# Reshaping a nanobody against RNA 2',3'-cyclic phosphodiesterase

The target is RNA 2',3'-cyclic phosphodiesterase from Bacillota: MRLFISIQFPAPMIKALEAFQSRLKASSVEGYFAVWENLHLTLAFIGDYGAPDAVMDVIESVPFEPMTMKLHGMGNFGELYWAGIEQNAGLENYVKRLRRALVEHKIPYDRKRFYPHITVVRKAIFHGRTILPEVEPPQGEMVIEHISLMRSERGKHGMIYTEIGRT

The starting binder is a nanobody (VHH): QVQLVESGGGLVQPGGRLRLSCAASGFTFKDYIMQWYRQSPGTERELVAAISRSGRPTDYGDSVKGRFTISRDNAKTTVYLEMNSLKPEDTATYYCSADGEYDKYWGRGTQVTVSS

Folding the sequences together gives this model.
């Protein structure tokens, strides 16, 4: 079972991100635009793991205080275009504690530096370059109240993400 | 079952031309970026050309720009590579690739040999 830990978005956040995707399309960006159901912020990617209940127990063992998250800027990792968030020390500190708890319970995860980003386009094509189009980045904010455990499955037409637990 | 079947390869003289075809089945062809790669013995596989889902060419390898043209026909589920002004250094196995959001499929390849 492929697992990741994420923040899921309320409708106003989804609408702001979809408006951003529309601006990218209007600027002739091509590629695989994330469907609204798949928009999220990944906190930790676990990958294949046989004990999802153990992962959920770890998530629930790490205290989380609700906090505001704000959309800020845009960027890319090669052909992956993303929306950013305003730097948030509370979220960064939470992720550090979450990762420490995963290690303590011997749950493997991708150890790349936490760099919060919301994927909006995969395999993006714009002038055949990593240069981003000149579009207004998305604006919006939300209160993070819940941490979600997600299952990732390959469907016929893309990835299917299923929330299998939340705090 | 996904299939990508290349055809149109062969032996050609320098300065000649060839047209490669790649017939696709088993997936929604119009939803995939299509690419041509090539590989000579002892080298790494390299990108030759790429085309967007809407049929706009997006990339050409530096050594083939101006000589090769990628195109696609979504109704026939086929991608093409028109190769002109062929050189001995174009000798390789040419592979068709379907590059989706989360997946990538490869054909078995077709041999192109440019020799006098």
């Amino acid at each position: 079972m492929r697992l990741f830990i994420s923040i899921q978005f309320p409708a106003p956040m989804i609408k702001a991100l979809e408006a951003f995707q529309s601006r990218l399309k209007a600027s002739s960006v091509e590629g695989y635009f994330a469907v609204w159901e798949n928009l999220h912020l990944t906190l930790a990617f676990i990958g294949d793991y046989g004990a999802p209940d153990a992962v959920m127990d770890v998530i629930e063992s790490v205290p989380f205080e609700p906090m505001t998250m704000k959309l800020h800027g845009m960027g890319n990792f090669g052909e992956l275009y993303w929306a950013g968030i305003e730097q948030n020390a509370g979220l960064e500190n939470y992720v550090k504690r979450l990762r420490r708890a995963l290690v303590e319970h011997k749950i493997p995860y991708d150890r790349k530096r936490f760099y919060p980003h919301i994927t909006v386009v995969r395999k993006a094509i714009f002038h055949g370059r990593t240069i981003l189009p000149e579009v207004e980045p998305p604006q919006g904010e939300m209160v993070i109240e819940h941490i979600s455990l997600m299952r990732s499955e390959r469907g016929k037409h893309g990835m299917i993400y299923t929330e299998i637990g939340r705090t | 079952q996904v299939q990508l079947v290349e055809s149109g390869g062969g032996l050609v003289q320098p300065g000649g031309r060839l047209r490669l075809s790649c017939a696709a089945s088993g997936f929604t062809f119009k939803d995939y970026i299509m690419q041509w790669y090539r590989q000579s013995p002892g080298t790494e596989r390299e990108l030759v050309a790429a085309i967007s889902r809407s049929g706009r060419p997006t990339d050409y390898g530096d050594s083939v720009k101006g000589r090769f043209t990628i195109s696609r026909d979504n109704a026939k589920t086929t991608v093409y590579l028109e190769m002109n002004s062929l050189k001995p250094e174009d000798t390789a196995t040419y592979y068709c690739s379907a590059d989706g959001e989360y997946d990538k499929y490869w054909g078995r390849g077709t041999q192109v040999t440019v020799s006098s």

The site consists mainly of target loops carrying Glu30, Gly31, Tyr32, Arg122, Lys123 and Ile125, with target Arg154, Met159 and Tyr161 on nearby strands. The binder's CDR1 loop meets target Tyr32, CDR2 lies around target Glu30, and CDR3 reaches the basic residues and the strands.

Numbering is sequential along each chain and follows no antibody scheme. Target residues are always marked as such, and all others belong to the binder. Every structure and outcome here is computed, and none has been checked by experiment.

## Tyr102 to Phe

Problem: In CDR3, Tyr102 hydrogen-bonds to target Arg122 and Tyr161, rests against target Arg122 and Met159, and makes a backbone hydrogen bond to target Arg154. What happens when Phe removes its hydroxyl?

Solution: Predicted affinity is essentially unchanged, and Tyr102 stays. Phe loses the side-chain hydrogen bonds but keeps the packing and the backbone bond, which suggests that the ring matters more than the hydroxyl.

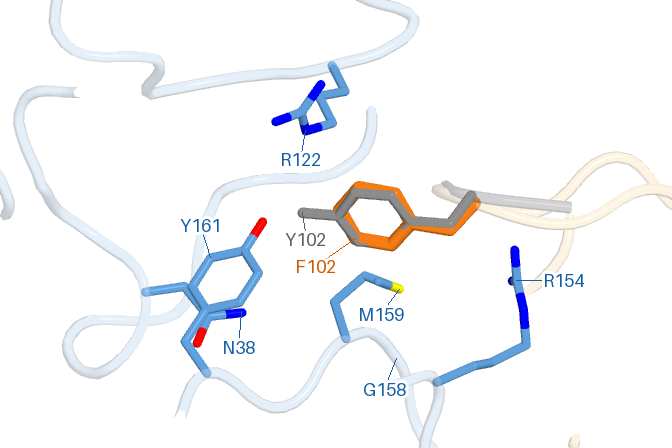
Tyr102 to Phe, with the old side chain in gray, the new in orange, and target residues including Arg122, Met159 and Tyr161 in blue. These views use one predicted model apiece and draw its polar contacts as dashes; the text follows the consensus of the predictions, so the two can differ.

## Asp59 to Leu and Glu101 to Asp

Problem: Asp59 in CDR2 grazes target Gly128, while Glu101 in CDR3 lies against target Tyr32 and Arg122. What follows from making the first hydrophobic and shortening the second?

Solution: The pair is expected to enhance affinity, and both substitutions are carried forward. Leu59 finds no lasting partner, and Asp101 keeps only the contact with target Tyr32. These contacts do not explain the gain, and neither substitution can be credited alone.

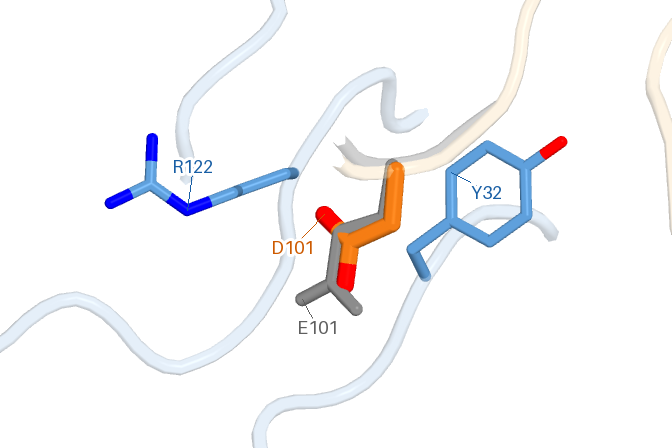
Glu101 to Asp beside target Tyr32 and Arg122.

## Arg53 to Tyr

Problem: Arg53 in CDR2 hydrogen-bonds to the backbone of target Gly31 and leans on target Tyr32. How does an aromatic ring fare in its place?

Solution: Tyr is predicted to destabilize the complex greatly, so Arg53 remains. The variant cannot be placed reliably on the target. A rigid ring may fit poorly where a flexible chain can follow the target loop.

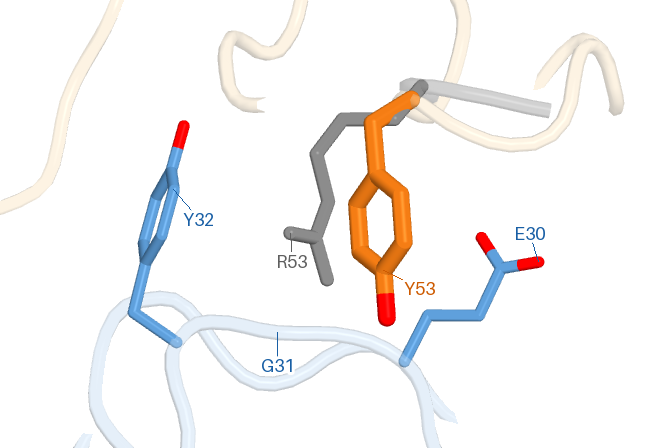
Arg53 to Tyr near target Glu30, Gly31 and Tyr32.

## Ser54 to Lys and Asp101 to Ile

Problem: Ser54 in CDR2 just reaches target Glu30, and Asp101 sits against target Tyr32. What if the first gains a positive charge and the second becomes branched and nonpolar?

Solution: This is expected to reduce affinity sharply, and neither substitution is kept. No dependable binding arrangement emerges. Removing an acid near target Arg122 is a plausible cost, though Lys54 could also contribute.

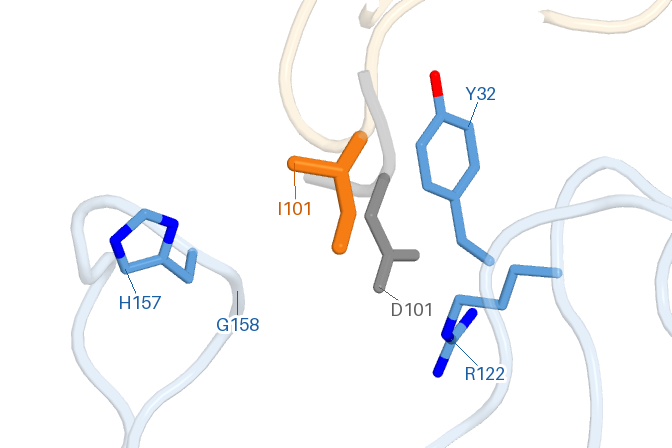
Asp101 to Ile with target Tyr32, Arg122, His157 and Gly158.

## Asp101 to Glu and Tyr102 to Phe

Problem: Asp101 contacts target Tyr32, while Tyr102 lies on target Arg122 and Met159 and hydrogen-bonds to target Arg122 and Tyr161. What does restoring the longer acid and removing the hydroxyl do?

Solution: The complex is predicted to be about as stable as before, and the best design so far stands. Glu101 regains contact with target Arg122. Phe102 gives up the hydroxyl's bonds, keeps its other contacts and adds target Gly158. Either acid and either ring seem acceptable, hinting that Leu59 had a part in the earlier gain.

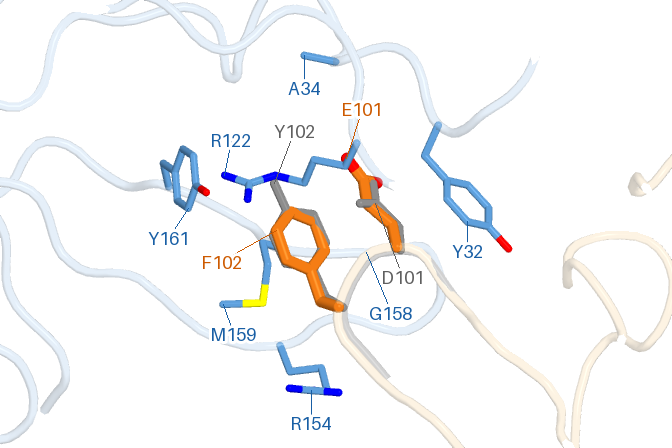
Asp101 to Glu and Tyr102 to Phe among target Tyr32, Arg122, Gly158 and Met159.

## Arg53 to Met and Ser54 to Arg

Problem: Arg53 engages target Gly31 and Tyr32, while Ser54 only brushes target Glu30. What comes of placing Met at 53 and moving the positive charge to 54?

Solution: Together they are predicted to stabilize the complex, giving a new best design so far. Met53 fits against target Gly31 and Tyr32, and Arg54 lies along target Glu30 and makes a backbone hydrogen bond to it. Elsewhere, Ile33 gains contact with target Ile125, while Arg56 loses its salt bridge to target Glu30. A closer fit around the target loop may outweigh the lost polar contacts, but each substitution's share is unknown.

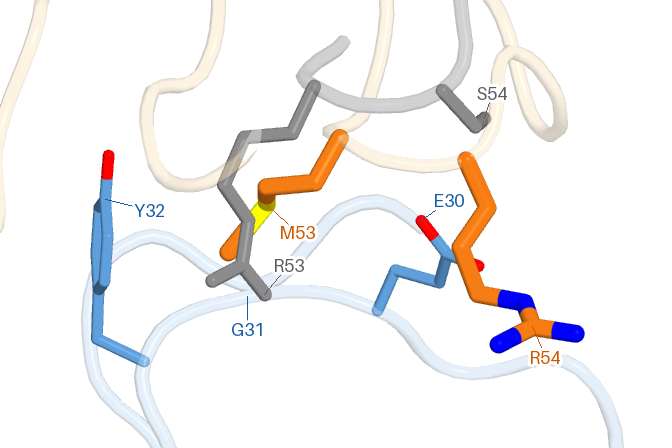
Arg53 to Met and Ser54 to Arg along target Glu30, Gly31 and Tyr32.

## Ser52 to Ala and Gly100 to Gln

Problem: Ser52 in CDR2 touches and hydrogen-bonds to target Glu30, and Gly100 in CDR3 makes a backbone hydrogen bond to target Lys123. How does the binder respond to losing a hydroxyl at one and gaining a side chain at the other?

Solution: A large reduction in affinity is expected, and the variant is dropped. Its position on the target is uncertain. The cause could be the missing serine hydrogen bond, crowding at position 100, or both.

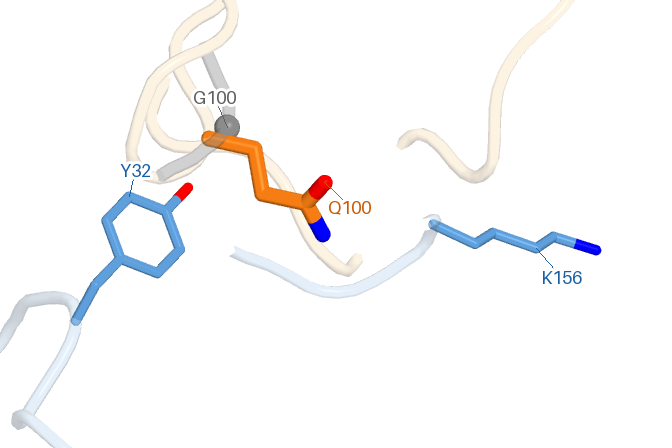
Gly100 to Gln with target Tyr32 and Lys156.

## Leu59 to Lys and Asp99 to Met

Problem: Leu59 now skims target His127. Asp99 in CDR3 forms a salt bridge with target Lys123 and a backbone hydrogen bond to target Tyr32. What is the effect of Lys at 59 and neutral Met at 99?

Solution: The prediction is a strongly destabilized complex, so both are discarded. There is no trustworthy model of the new contacts. Met cannot form the salt bridge, and a more positive binder may suit this basic site less well.

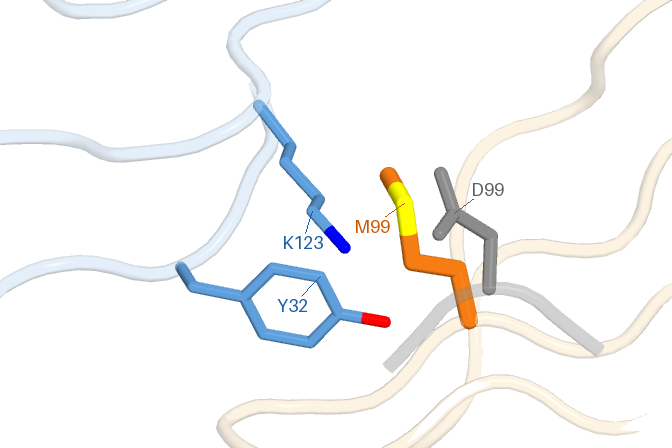
Asp99 to Met, overlaid on the earlier design's pose, with target Tyr32 and Lys123.

## Asp101 to Phe and Tyr102 to Asp

Problem: In the best design so far, Asp101 touches target Tyr32 and forms a salt bridge with target Arg122, while Tyr102 covers target Arg122 and Met159. What if acid and ring trade places?

Solution: The exchange is expected to reduce affinity severely and is not adopted. No clear binding mode is found. The order probably matters, since the swap removes both a charge pair and a broad packing surface from their partners.

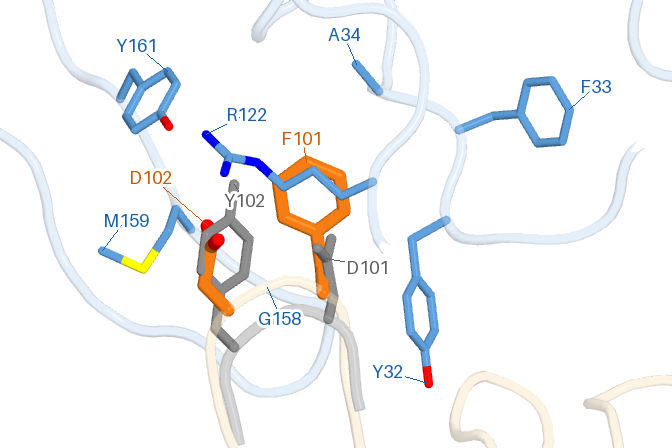
Asp101 to Phe and Tyr102 to Asp near target Tyr32, Arg122, Met159 and Tyr161.

## Gly100 to Trp

Problem: Gly100 meets target Lys123 through a backbone hydrogen bond. What does the largest side chain do here?

Solution: Trp is predicted to destabilize the complex substantially, and Gly100 is retained. The ring reaches target Lys156 and His157, and Asp103 gains a salt bridge with target Arg154, but the bond to target Lys123 disappears. Glycine likely allows a close backbone approach that the added contacts cannot replace.

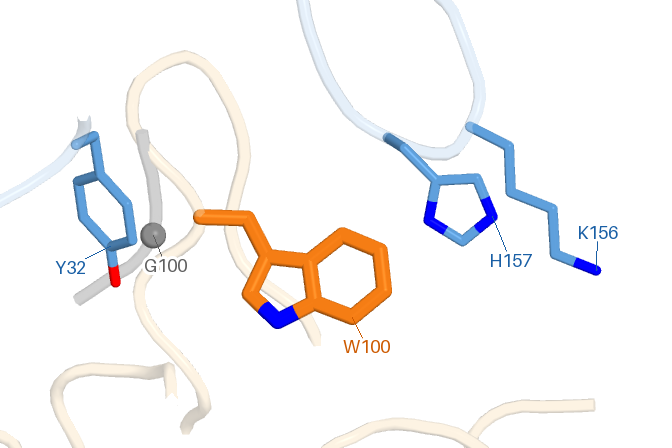
Gly100 to Trp beside target Tyr32, Lys156 and His157.

## Tyr32 to Asp and Gly100 to Asp

Problem: The binder's own Tyr32, in CDR1, lightly touches target Tyr32, and Gly100 bonds to target Lys123. How do acids at both positions fare beside the basic site?

Solution: Expected affinity is greatly reduced, and neither is carried forward. The modelled placement is too uncertain to show contacts. The result fits a need for glycine at 100, although losing the CDR1 ring may also matter.

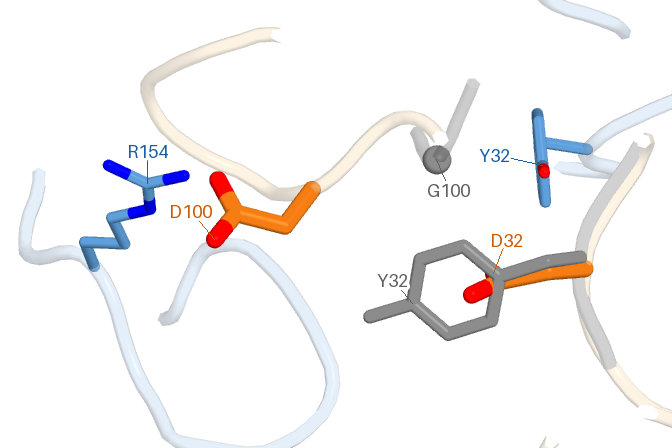
Binder Tyr32 to Asp and Gly100 to Asp, overlaid on the earlier design's pose, with target Tyr32 and Arg154.

## Tyr102 to Gln

Problem: Tyr102 rests on target Arg122 and Met159, with a backbone hydrogen bond to target Arg154. What changes when a flexible polar chain replaces the ring?

Solution: Gln is expected to reduce affinity by a wide margin, so Tyr102 stays. It keeps the backbone bond, touches target Arg154 and Gly158, and hydrogen-bonds to the backbone of target Gly155, but leaves target Arg122 and Met159. Since Phe is tolerated, the loss of aromatic packing is the likely cause.

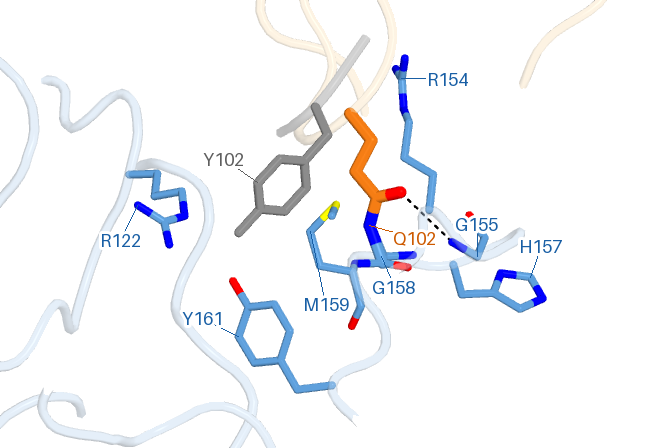
Tyr102 to Gln among target Arg122, Arg154, Gly155, Gly158 and Met159.

## Asp99 to Trp and Tyr102 to Val

Problem: Asp99 pairs with the charge of target Lys123, and Tyr102 spans target Arg122 and Met159. What results from hydrophobic replacements, one larger and one smaller?

Solution: They are predicted to destabilize the complex heavily and are set aside. Trp99 keeps the backbone bond to target Tyr32 and still touches target Lys123, without a salt bridge. Val102 contacts target Arg154, His157, Gly158 and Met159 but misses target Arg122. Binder Tyr32 gains a hydrogen bond to target His157 and Asp101 a backbone bond to target Lys123, while Ile33 loses target Ile125. The new contacts apparently cannot make up for the charge pair and the ring at 102.

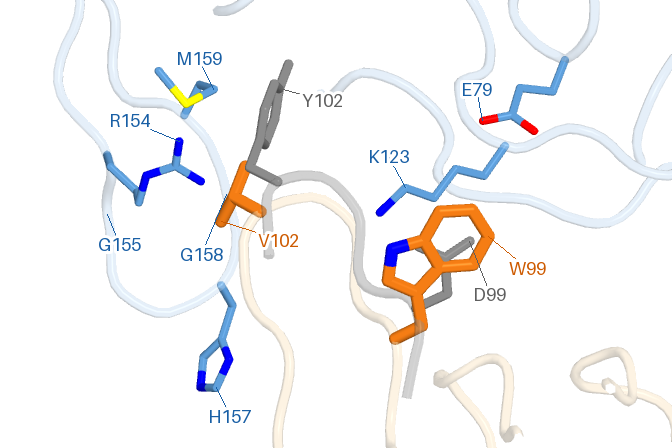
Asp99 to Trp and Tyr102 to Val with target Lys123, Arg154, His157 and Met159.

## Ile33 to Glu and Pro57 to Gly

Problem: Ile33 in CDR1 nestles among target Tyr32, Lys123 and Ile125, with a backbone hydrogen bond to the first. Pro57 in CDR2 lies against target Glu30 and Ile125. What happens with an acid at 33 and no side chain at 57?

Solution: A steep reduction in affinity is predicted, and the variant is not kept. It has no well-defined position on the target. Burying a charge in largely nonpolar surroundings could be costly, but this pair cannot separate the two effects.

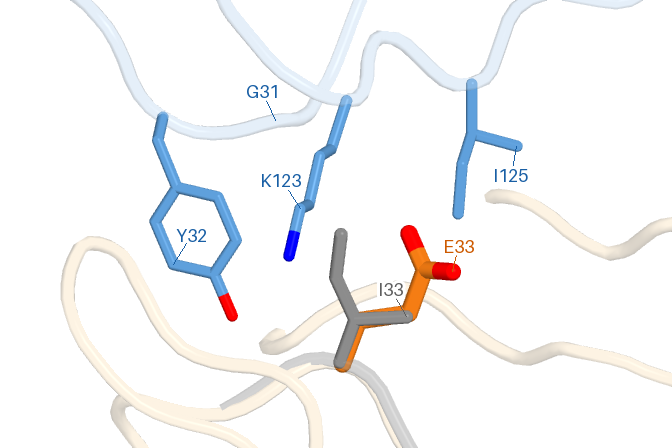
Ile33 to Glu, overlaid on the earlier design's pose, with target Tyr32, Lys123 and Ile125.

## Pro57 to Val

Problem: Pro57 contacts target Glu30 and Ile125. How does Val, similar in size but branched, compare?

Solution: Val is predicted to destabilize the complex greatly and is rejected. No reliable bound structure is available to explain this. Branching next to the backbone may crowd the target or favor an unsuitable loop shape.

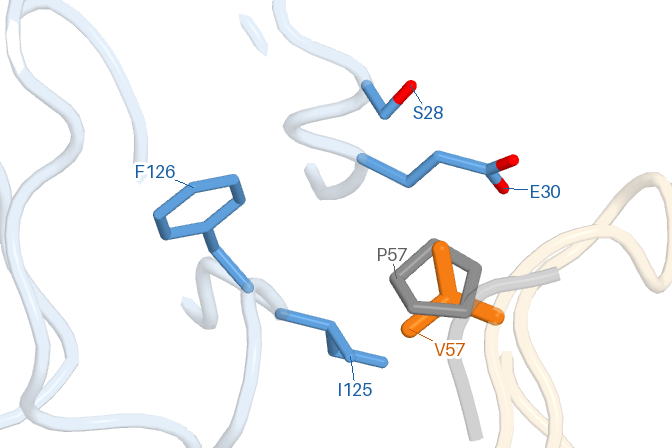
Pro57 to Val near target Ser28, Glu30, Ile125 and Phe126.

## Pro57 to Gly

Problem: Pro57 constrains the backbone where it meets target Glu30 and Ile125. What does Gly do when Ile33 is left in place?

Solution: Gly is expected to enhance affinity greatly and joins the best design so far. It only grazes target Glu30, Ile125 and Gly128, but Ser52 now reaches target Ile125, and Arg56 gains contact with target Ser28 and a backbone hydrogen bond to target Glu30. A small, flexible residue probably lets its neighbors settle closer. This also points to Glu33 as the liability in the earlier pair.

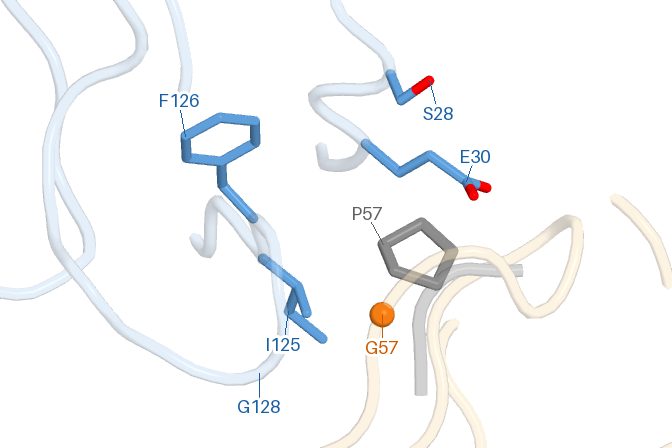
Pro57 to Gly near target Ser28, Glu30, Ile125 and Gly128.

## Asp31 to Lys and Met53 to His

Problem: Asp31 in CDR1 now has only marginal contact with target Tyr32. Met53 lies against target Gly31 and Tyr32, with a backbone hydrogen bond to target Glu30. What follows from reversing the charge at 31 and placing a polar ring at 53?

Solution: The pair is predicted to destabilize the complex and is not kept. Lys31 remains peripheral. His53 keeps the packing and hydrogen-bonds to target Tyr32 but loses the bond to target Glu30, and Tyr102 stops leaning on target Arg154. As with Tyr, a ring may suit position 53 less than a flexible chain, though the charge reversal could contribute.

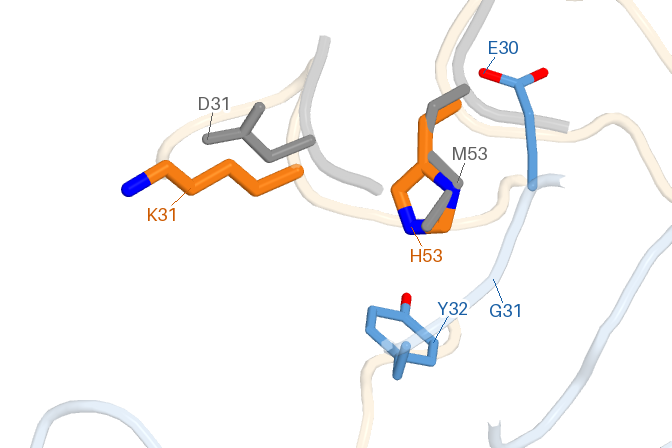
Asp31 to Lys and Met53 to His beside target Glu30, Gly31 and Tyr32.

## What this target wants from a binder

The best design overall is: QVQLVESGGGLVQPGGRLRLSCAASGFTFKDYIMQWYRQSPGTERELVAAISMRGRGTLYGDSVKGRFTISRDNAKTTVYLEMNSLKPEDTATYYCSADGDYDKYWGRGTQVTVSS

It carries Arg53 to Met, Ser54 to Arg, Pro57 to Gly, Asp59 to Leu and Glu101 to Asp. Its interface is modelled with confidence, and its predicted affinity is far above that of the starting binder.

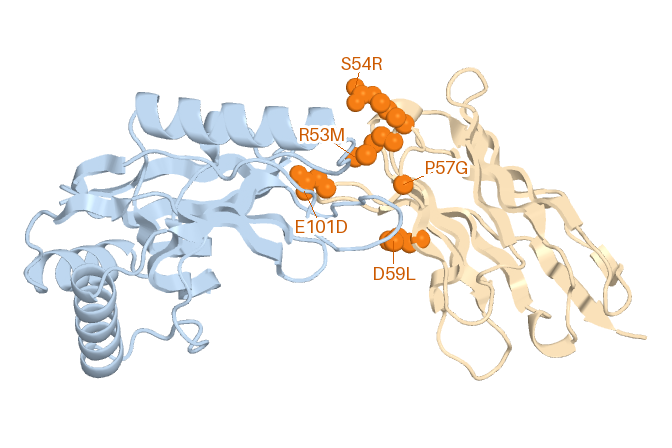
The whole final complex, with the target in pale blue, the binder in pale orange and side chains that differ from the start as orange spheres.

In CDR3, the predictions favor Asp99 opposite target Lys123, glycine at 100, an acid at 101 near target Arg122, and an aromatic ring at 102 over target Arg122 and Met159. In CDR1, they favor hydrophobic Ile33 among target Tyr32, Lys123 and Ile125.

In CDR2, they favor a loop that follows target Glu30 to Tyr32 closely, with Ser52 supplying a hydrogen bond, Met53, Arg54 and Arg56 making backbone bonds, and glycine at 57. Gly57 is the only substitution shown to improve the prediction by itself, while Met53, Arg54, Leu59 and Asp101 are supported only as members of pairs.

The predictions argue against Val at 57, rings at 53, side chains at 100, a charge at 33, and removing the acids at 99 and 101 or the ring at 102, though several of these lessons rest on paired substitutions. Extra contacts around target His157 do not appear to repay the loss of these central interactions.